# Swapping side chains on a nanobody against a phosphopantetheine binding protein

The target is a phosphopantetheine binding protein from Micrococcales.

Target sequence: MNETAFKEALATFATEPAENLSMTDELDEIGIDSISVFELMIKLEDVVGEHATKIDDDMSTVQDLYDHVRKAAELHASA

Starting nanobody, numbered sequentially like the target: DVQLQASGGGSVQAGGSLRLSCVASQNIESFKYTGWYRQVPGSQRERVALIRRDDSKYAGSVEGRFTISRDNAKNSIYLQMNNLKPEDSAVYYCRAVNDEEYWGQGTQVTVSS

The two are predicted to dock like this:
């Protein structure tokens, strides 16, 4: 999943449209909380697999979440 | 076609409890996830609680007070709401998602101070 597709998926949960999202944005400042992330990972399960809902508590930025998505997608594709 | 019937709403004093129920017309294990959302008139619908298999997540404003659960034998999803506050007043909707999404008709919860 590339960065553009990720931002479009994230924007459906955020307070900002995809074109206004930056990878350095803080998740809480754009309206993304743990329940939003939980739902987003489930919606992306065909790409990231069913175990991607396990998220570190220290995740703070859009880049952190994207890094999680990319890692999960690589593991899912190799299985 | 999937139908969801929500019930259990009502009026209660602050600090009270209510239990919401949502009965599905098909096996709830067939959904990717299910949950409860709420809406106050003039505001966006917000996530309250979601459940997928044995995993659940809550909005921060209700964590520790609300518990989502399901009973597969009864095709039912529940929301136990304890220590209710006036700001919990809303129409509560159950939702079920697979390849499509389905919404219940809503049940009103009103918490008086």
């Amino acid at each position: 999943m590339n960065e553009t597709a990720f931002k479009e998926a994230l924007a459906t949960f955020a307070t900002e449209p995809a074109e206004n999202l930056s990878m350095t944005d803080e998740l809480d400042e754009i309206g993304i909380d743990s329940i939003s992330v939980f739902e987003l990972m489930i919606k992306l399960e065909d790409v990231v697999g069913e175990h991607a809902t396990k998220i570190d508590d220290d995740m703070s930025t859009v880049q952190d979440l994207y890094d999680h998505v990319r890692k999960a997608a690589e593991l899912h594709a190799s299985a | 076609d999937v139908q969801l019937q929500a019930s259990g709403g009502g009026s209660v004093q602050a600090g009270g409890s209510l239990r919401l129920s949502c009965v599905a017309s098909q096996n709830i294990e067939s959904f990717k996830y299910t949950g409860w959302y709420r809406q106050v008139p003039g505001s966006q619908r917000e996530r309250v609680a979601l459940i997928r298999r044995d995993d659940s997540k809550y909005a921060g404003s209700v964590e520790g007070r609300f518990t989502i659960s399901r009973d597969n034998a009864k095709n039912s999803i529940y929301l136990q709401m304890n220590n209710l506050k006036p700001e919990d007043s809303a129409v509560y909707y159950c939702r079920a998602v697979n390849d499509e999404e389905y919404w219940g008709q809503g049940t009103q919860v009103t918490v008086s101070s």

All structures here are predicted, and every binding outcome is computed from their interfaces rather than measured.

## L50H

What does histidine do in place of the nanobody's L50, in CDR2? L50H brings a large predicted loss. Leucine rests against the target's helical residues I35, F38 and E39, while the variant cannot be placed with confidence. A polar ring probably fits this largely greasy patch poorly, so the starting sequence remains the working design.

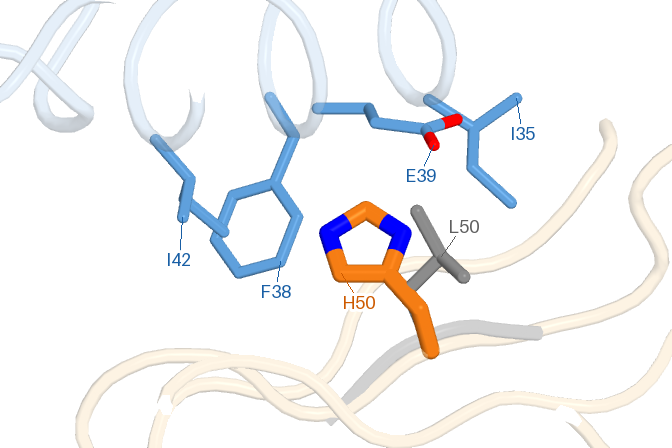
L50H overlaid on the earlier pose near target I35, F38, E39 and I42, with the old side chain gray, the new one orange and the target blue. Dashes in these pictures mark polar contacts in a single prediction; the text goes by what most predictions agree on, which may be fewer bonds.

## R52Y and K57D

How do the CDR2 swaps R52Y and K57D fare together? Computed binding goes up, and both enter the working design.

The nanobody's R52 lay against target I42 and formed a salt bridge with E45. Tyrosine hydrogen-bonds to E45 and spreads across F38, I42, E50 and T53, plausibly because a broad ring can cover nonpolar surface while its hydroxyl serves the acid. At binder position 57, aspartate keeps lysine's contact with target F38, loses I35 and hydrogen-bonds to S34. This variant alone cannot divide the credit.

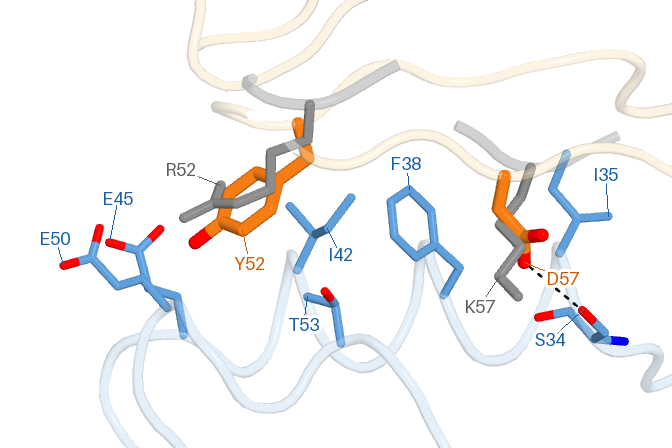
R52Y and K57D with target S34, I35, F38, I42, E45, E50 and T53.

## S56I and R95S

What follows from S56I in CDR2 plus R95S in CDR3? The variant scores far below the working design and has no reliable pose. The binder's S56 had a backbone hydrogen bond to target K54, and R95 paired with target E39 despite the like charge of K43 nearby. Losing that salt bridge is a plausible cause, though the bulkier isoleucine could also contribute.

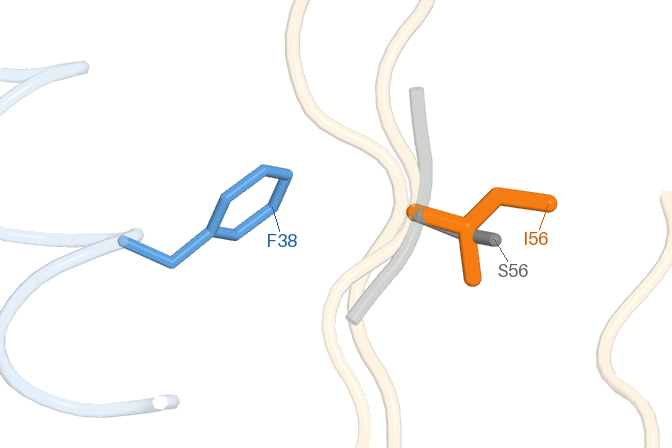
S56I overlaid on the earlier pose, beside target F38.

## D55I and D57G

What if two CDR2 aspartates give way, through D55I and D57G? The pair underperforms in silico. Isoleucine at 55 still touches target F38 but trades a hydrogen bond to T53 for packing. Glycine at 57 loses the bond to target S34 and only grazes I35 and F38. The binder's R53 also loses its salt bridge to target E50, so the cost may come from several missing polar links.

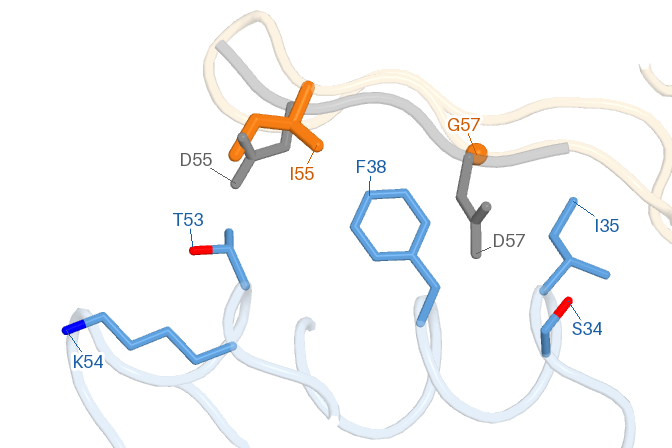
D55I and D57G with target S34, I35, F38, T53 and K54.

## Y33R

Can arginine stand in for tyrosine in CDR1? With Y33R, computed binding drops sharply. The binder's Y33 lay against target E39 and I42 and hydrogen-bonded to E39 and K43, whereas the variant yields no trustworthy pose. Arginine could in principle pair with E39, but it lacks the ring and would bring more positive charge near K43.

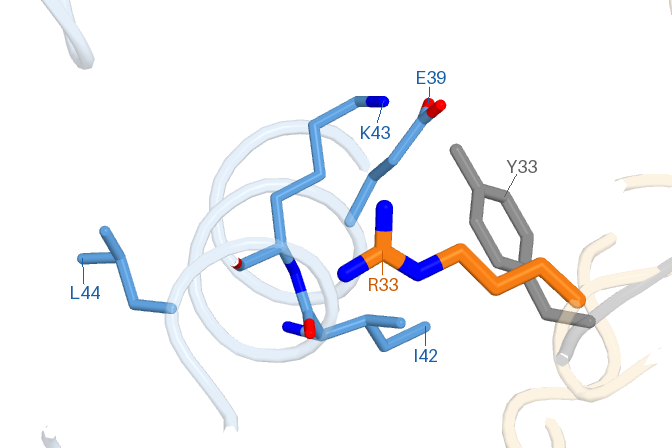
Y33R overlaid on the earlier pose, with target E39, I42, K43 and L44.

## D57K

What happens when D57K restores the original lysine? The variant outperforms the working design in silico and replaces it.

Aspartate's hydrogen bond to target S34 goes, but the longer lysine lies along S34, I35 and F38, probably covering them with its hydrocarbon stem. The binder's D55 regains a salt bridge with target K54, while hydrogen bonds from binder Y33, D55 and S56 drop out. Only R52Y now differs from the start, so the earlier predicted gain belongs to the tyrosine.

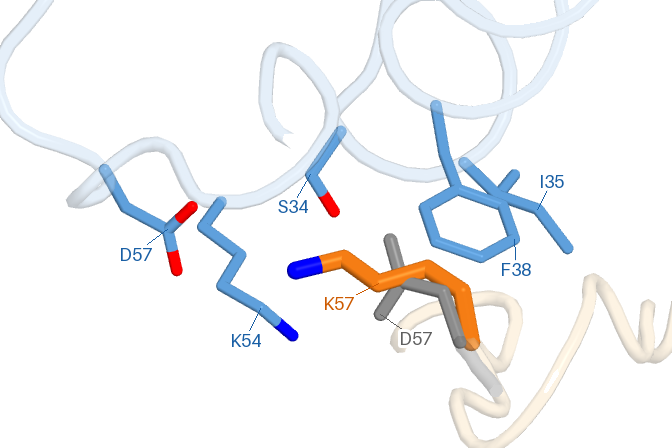
D57K with target S34, I35, F38, K54 and the target's own D57.

## Y33H

Will a smaller ring serve at binder position 33? Y33H underperforms by a wide margin in silico. Histidine still meets target E39 and I42 but does not make tyrosine's hydrogen bond to E39, perhaps for lack of reach. Elsewhere, the binder's R47, Y52 and K57 lose touch with target F13, E50 and S34, respectively.

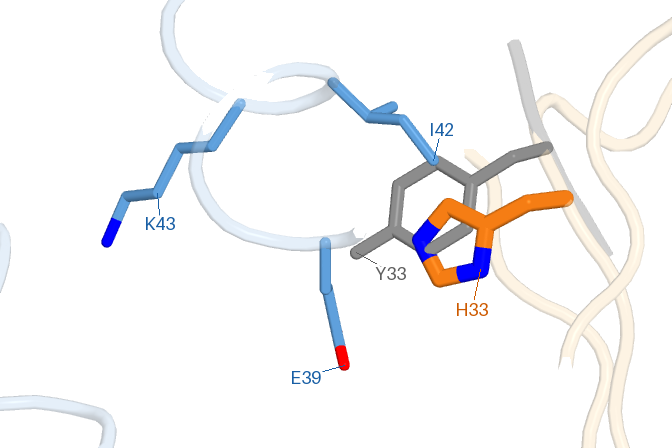
Y33H with target E39, I42 and K43.

## Y33W and D55T

What about a larger ring, Y33W, together with D55T? The result is a large predicted loss. Tryptophan keeps the contacts with target E39 and I42, without the hydrogen bond. Threonine touches target F38 and T53 but has no charge to pair with K54, and the salt bridge from binder R53 to target E50 also disappears. Either swap could be responsible.

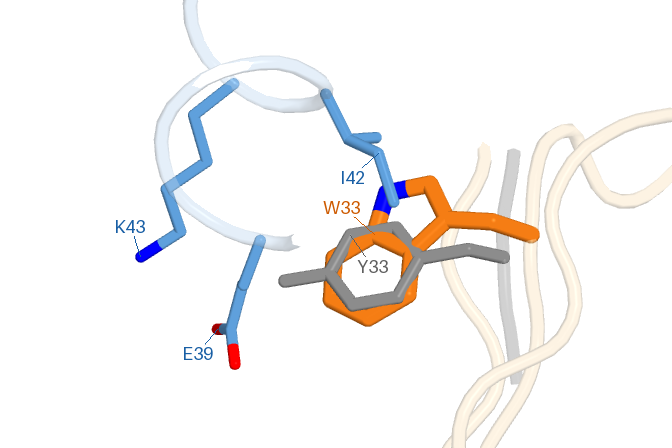
Y33W with target E39, I42 and K43.

## K57G and R95Q

How does the nanobody respond to K57G and R95Q? Computed binding falls steeply. Glycine merely brushes the target S34, I35 and F38 that lysine covered, and glutamine finds no lasting partner in place of arginine's bridge to E39. The binder's Y33 loses E39 as well. New backbone hydrogen bonds from binder Y58 and G60 to target D33, S34 and I35 evidently fail to compensate.

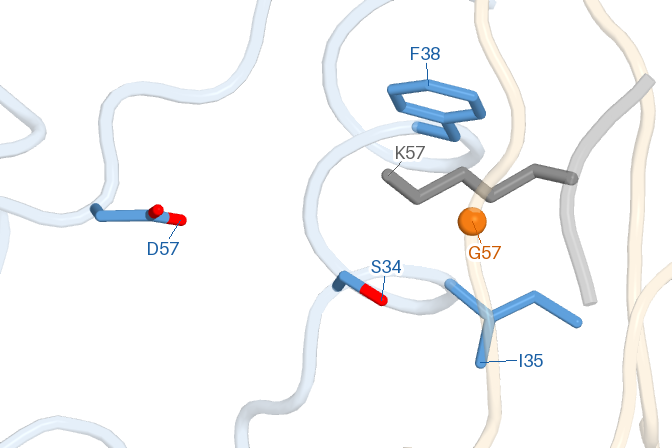
K57G with target S34, I35, F38 and D57.

## Y33F and Y58D

Where do Y33F and the CDR2 swap Y58D leave the design? They score well below the working design. Phenylalanine sits on target E39 and I42 as tyrosine did, but has no hydroxyl to bond with E39. Binder position 58 hardly reaches the target before or after. The missing hydroxyl is the likelier cause, although the added negative charge cannot be ruled out.

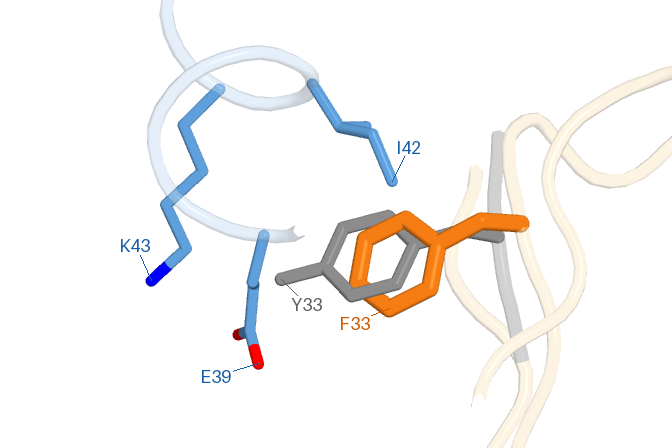
Y33F with target E39, I42 and K43.

## L50Y and R53K

What comes of pairing L50Y with R53K in CDR2? The predicted loss is large, and the model settles on no dependable pose. Tyrosine may be too bulky for leucine's place against target I35, F38 and E39. Lysine keeps the positive charge at 53 but may not span target E45 and E50 as arginine's forked tip does.

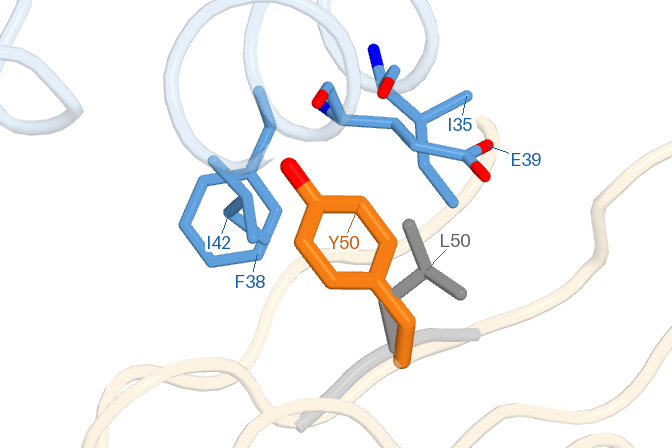
L50Y overlaid on the earlier pose, with target I35, F38, E39 and I42.

## Y58Q

Does Y58Q alone make a difference? Computed binding is essentially unchanged, and the working design keeps its tyrosine. That residue only skims target S34 and I35, and glutamine skims just I35, so there seems to be little here to lose.

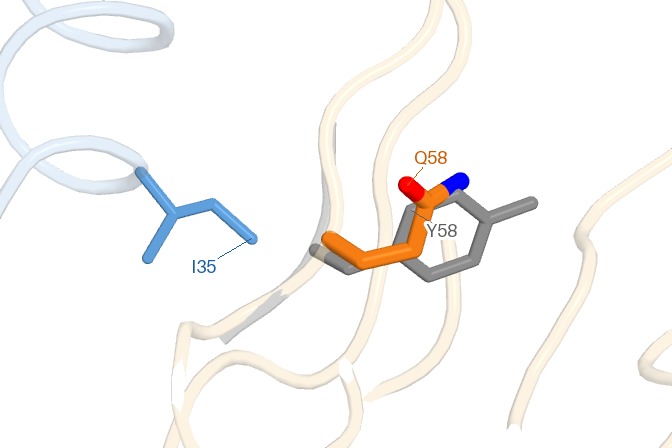
Y58Q beside target I35.

## L50Y and R53F

How does L50Y fare alongside R53F? This variant scores far below the working design and docks differently. Binder residue 50 leaves target I35, F38 and E39 for I42, while phenylalanine at 53 loses both of arginine's salt bridges and makes no stable contact. Crowding at 50 and lost charge at 53 are both reasonable explanations.

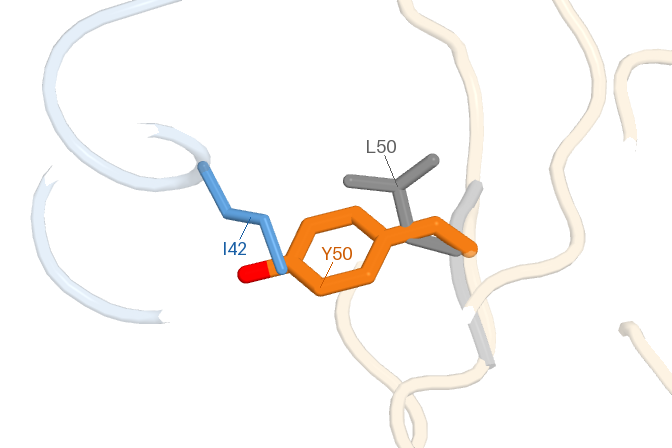
L50Y beside target I42, with the old binder overlaid on the new pose.

## Y52R and D55L

What if Y52R brings back arginine while D55L adds a leucine? Computed binding goes down a long way. Arginine recovers its salt bridge with target E45 and keeps I42, but gives up F38, E50 and T53. Leucine touches target F38 without aspartate's link to K54, and binder R53 loses its bridge to target E45. This fits the earlier case for tyrosine, though D55L may share the blame.

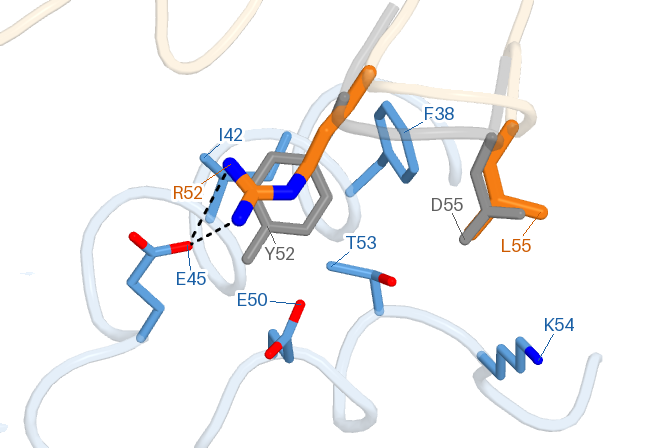
Y52R and D55L with target F38, I42, E45, E50, T53 and K54.

## Y52L

Is a nonpolar side chain enough at binder position 52? Y52L underperforms badly in silico. Leucine holds on to target F38 and I42 but reaches neither E50 nor T53, and it cannot hydrogen-bond to E45. Tyrosine's advantage seems to lie in combining breadth with a polar tip.

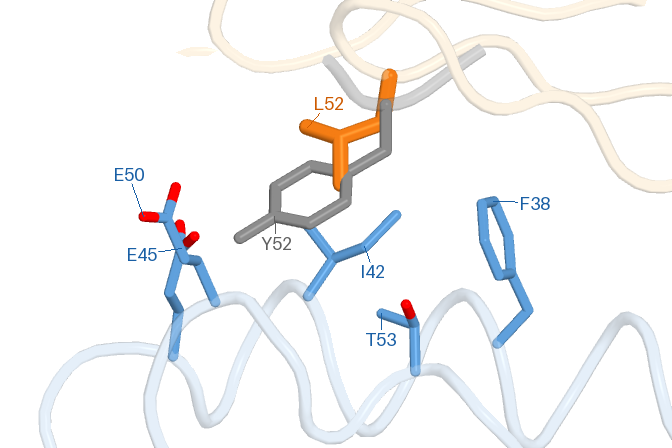
Y52L with target F38, I42, E45, E50 and T53.

## L50V

Can leucine be trimmed by one carbon? L50V produces a large predicted loss. Valine touches the same target I35, F38 and E39, so its own contacts do not explain the drop. A shorter side chain may subtly reseat the interface: binder Y33 loses its hydrogen bond to target E39, and binder R47 leaves target F13 while gaining a bond to S36.

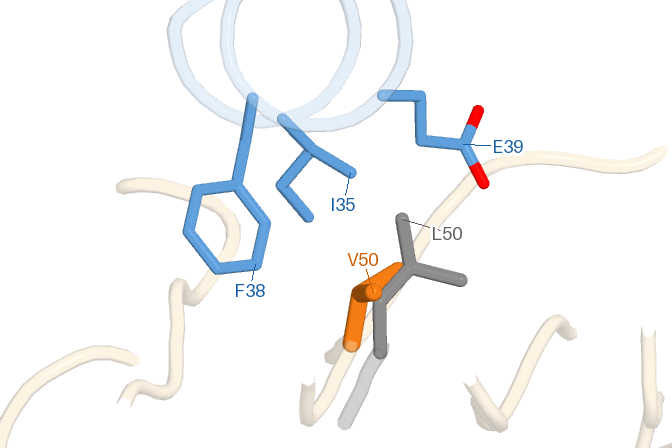
L50V with target I35, F38 and E39.

## What the target wants from a binder

The best design is the one left by D57K, and its only net change is R52Y. It has a confidently predicted interface and scores far above the start.

Final sequence: DVQLQASGGGSVQAGGSLRLSCVASQNIESFKYTGWYRQVPGSQRERVALIYRDDSKYAGSVEGRFTISRDNAKNSIYLQMNNLKPEDSAVYYCRAVNDEEYWGQGTQVTVSS

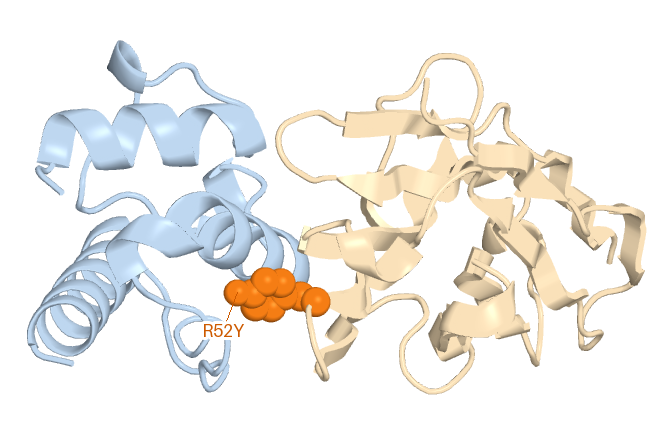
The final complex, with the target pale blue, the nanobody pale orange and the changed side chain, Y52, as orange spheres.

The predictions favor close-fitting cover over the target's helical I35, F38 and I42. On the binder, that means leucine at 50, the long lysine at 57 rather than aspartate, and tyrosine at 52, which also bonds to target E45 and reaches the loop residues E50 and T53.

They also favor polar partners for the surrounding charges. Target E39 takes hydrogen bonds from binder Y33 and framework Y37, and salt bridges from framework R47 and CDR3's R95. Binder K32 pairs with target E45, R53 with E45 and E50, and D55 with K54. Support for these is uneven, since positions 53, 55 and 95 changed only alongside other swaps, and 32, 37 and 47 never changed.

The modelled results argue against resizing the binder's L50, replacing either tyrosine at 33 or 52, or stripping away its charged partners for the target. Only the peripheral position 58 took a swap, to glutamine, with little predicted effect.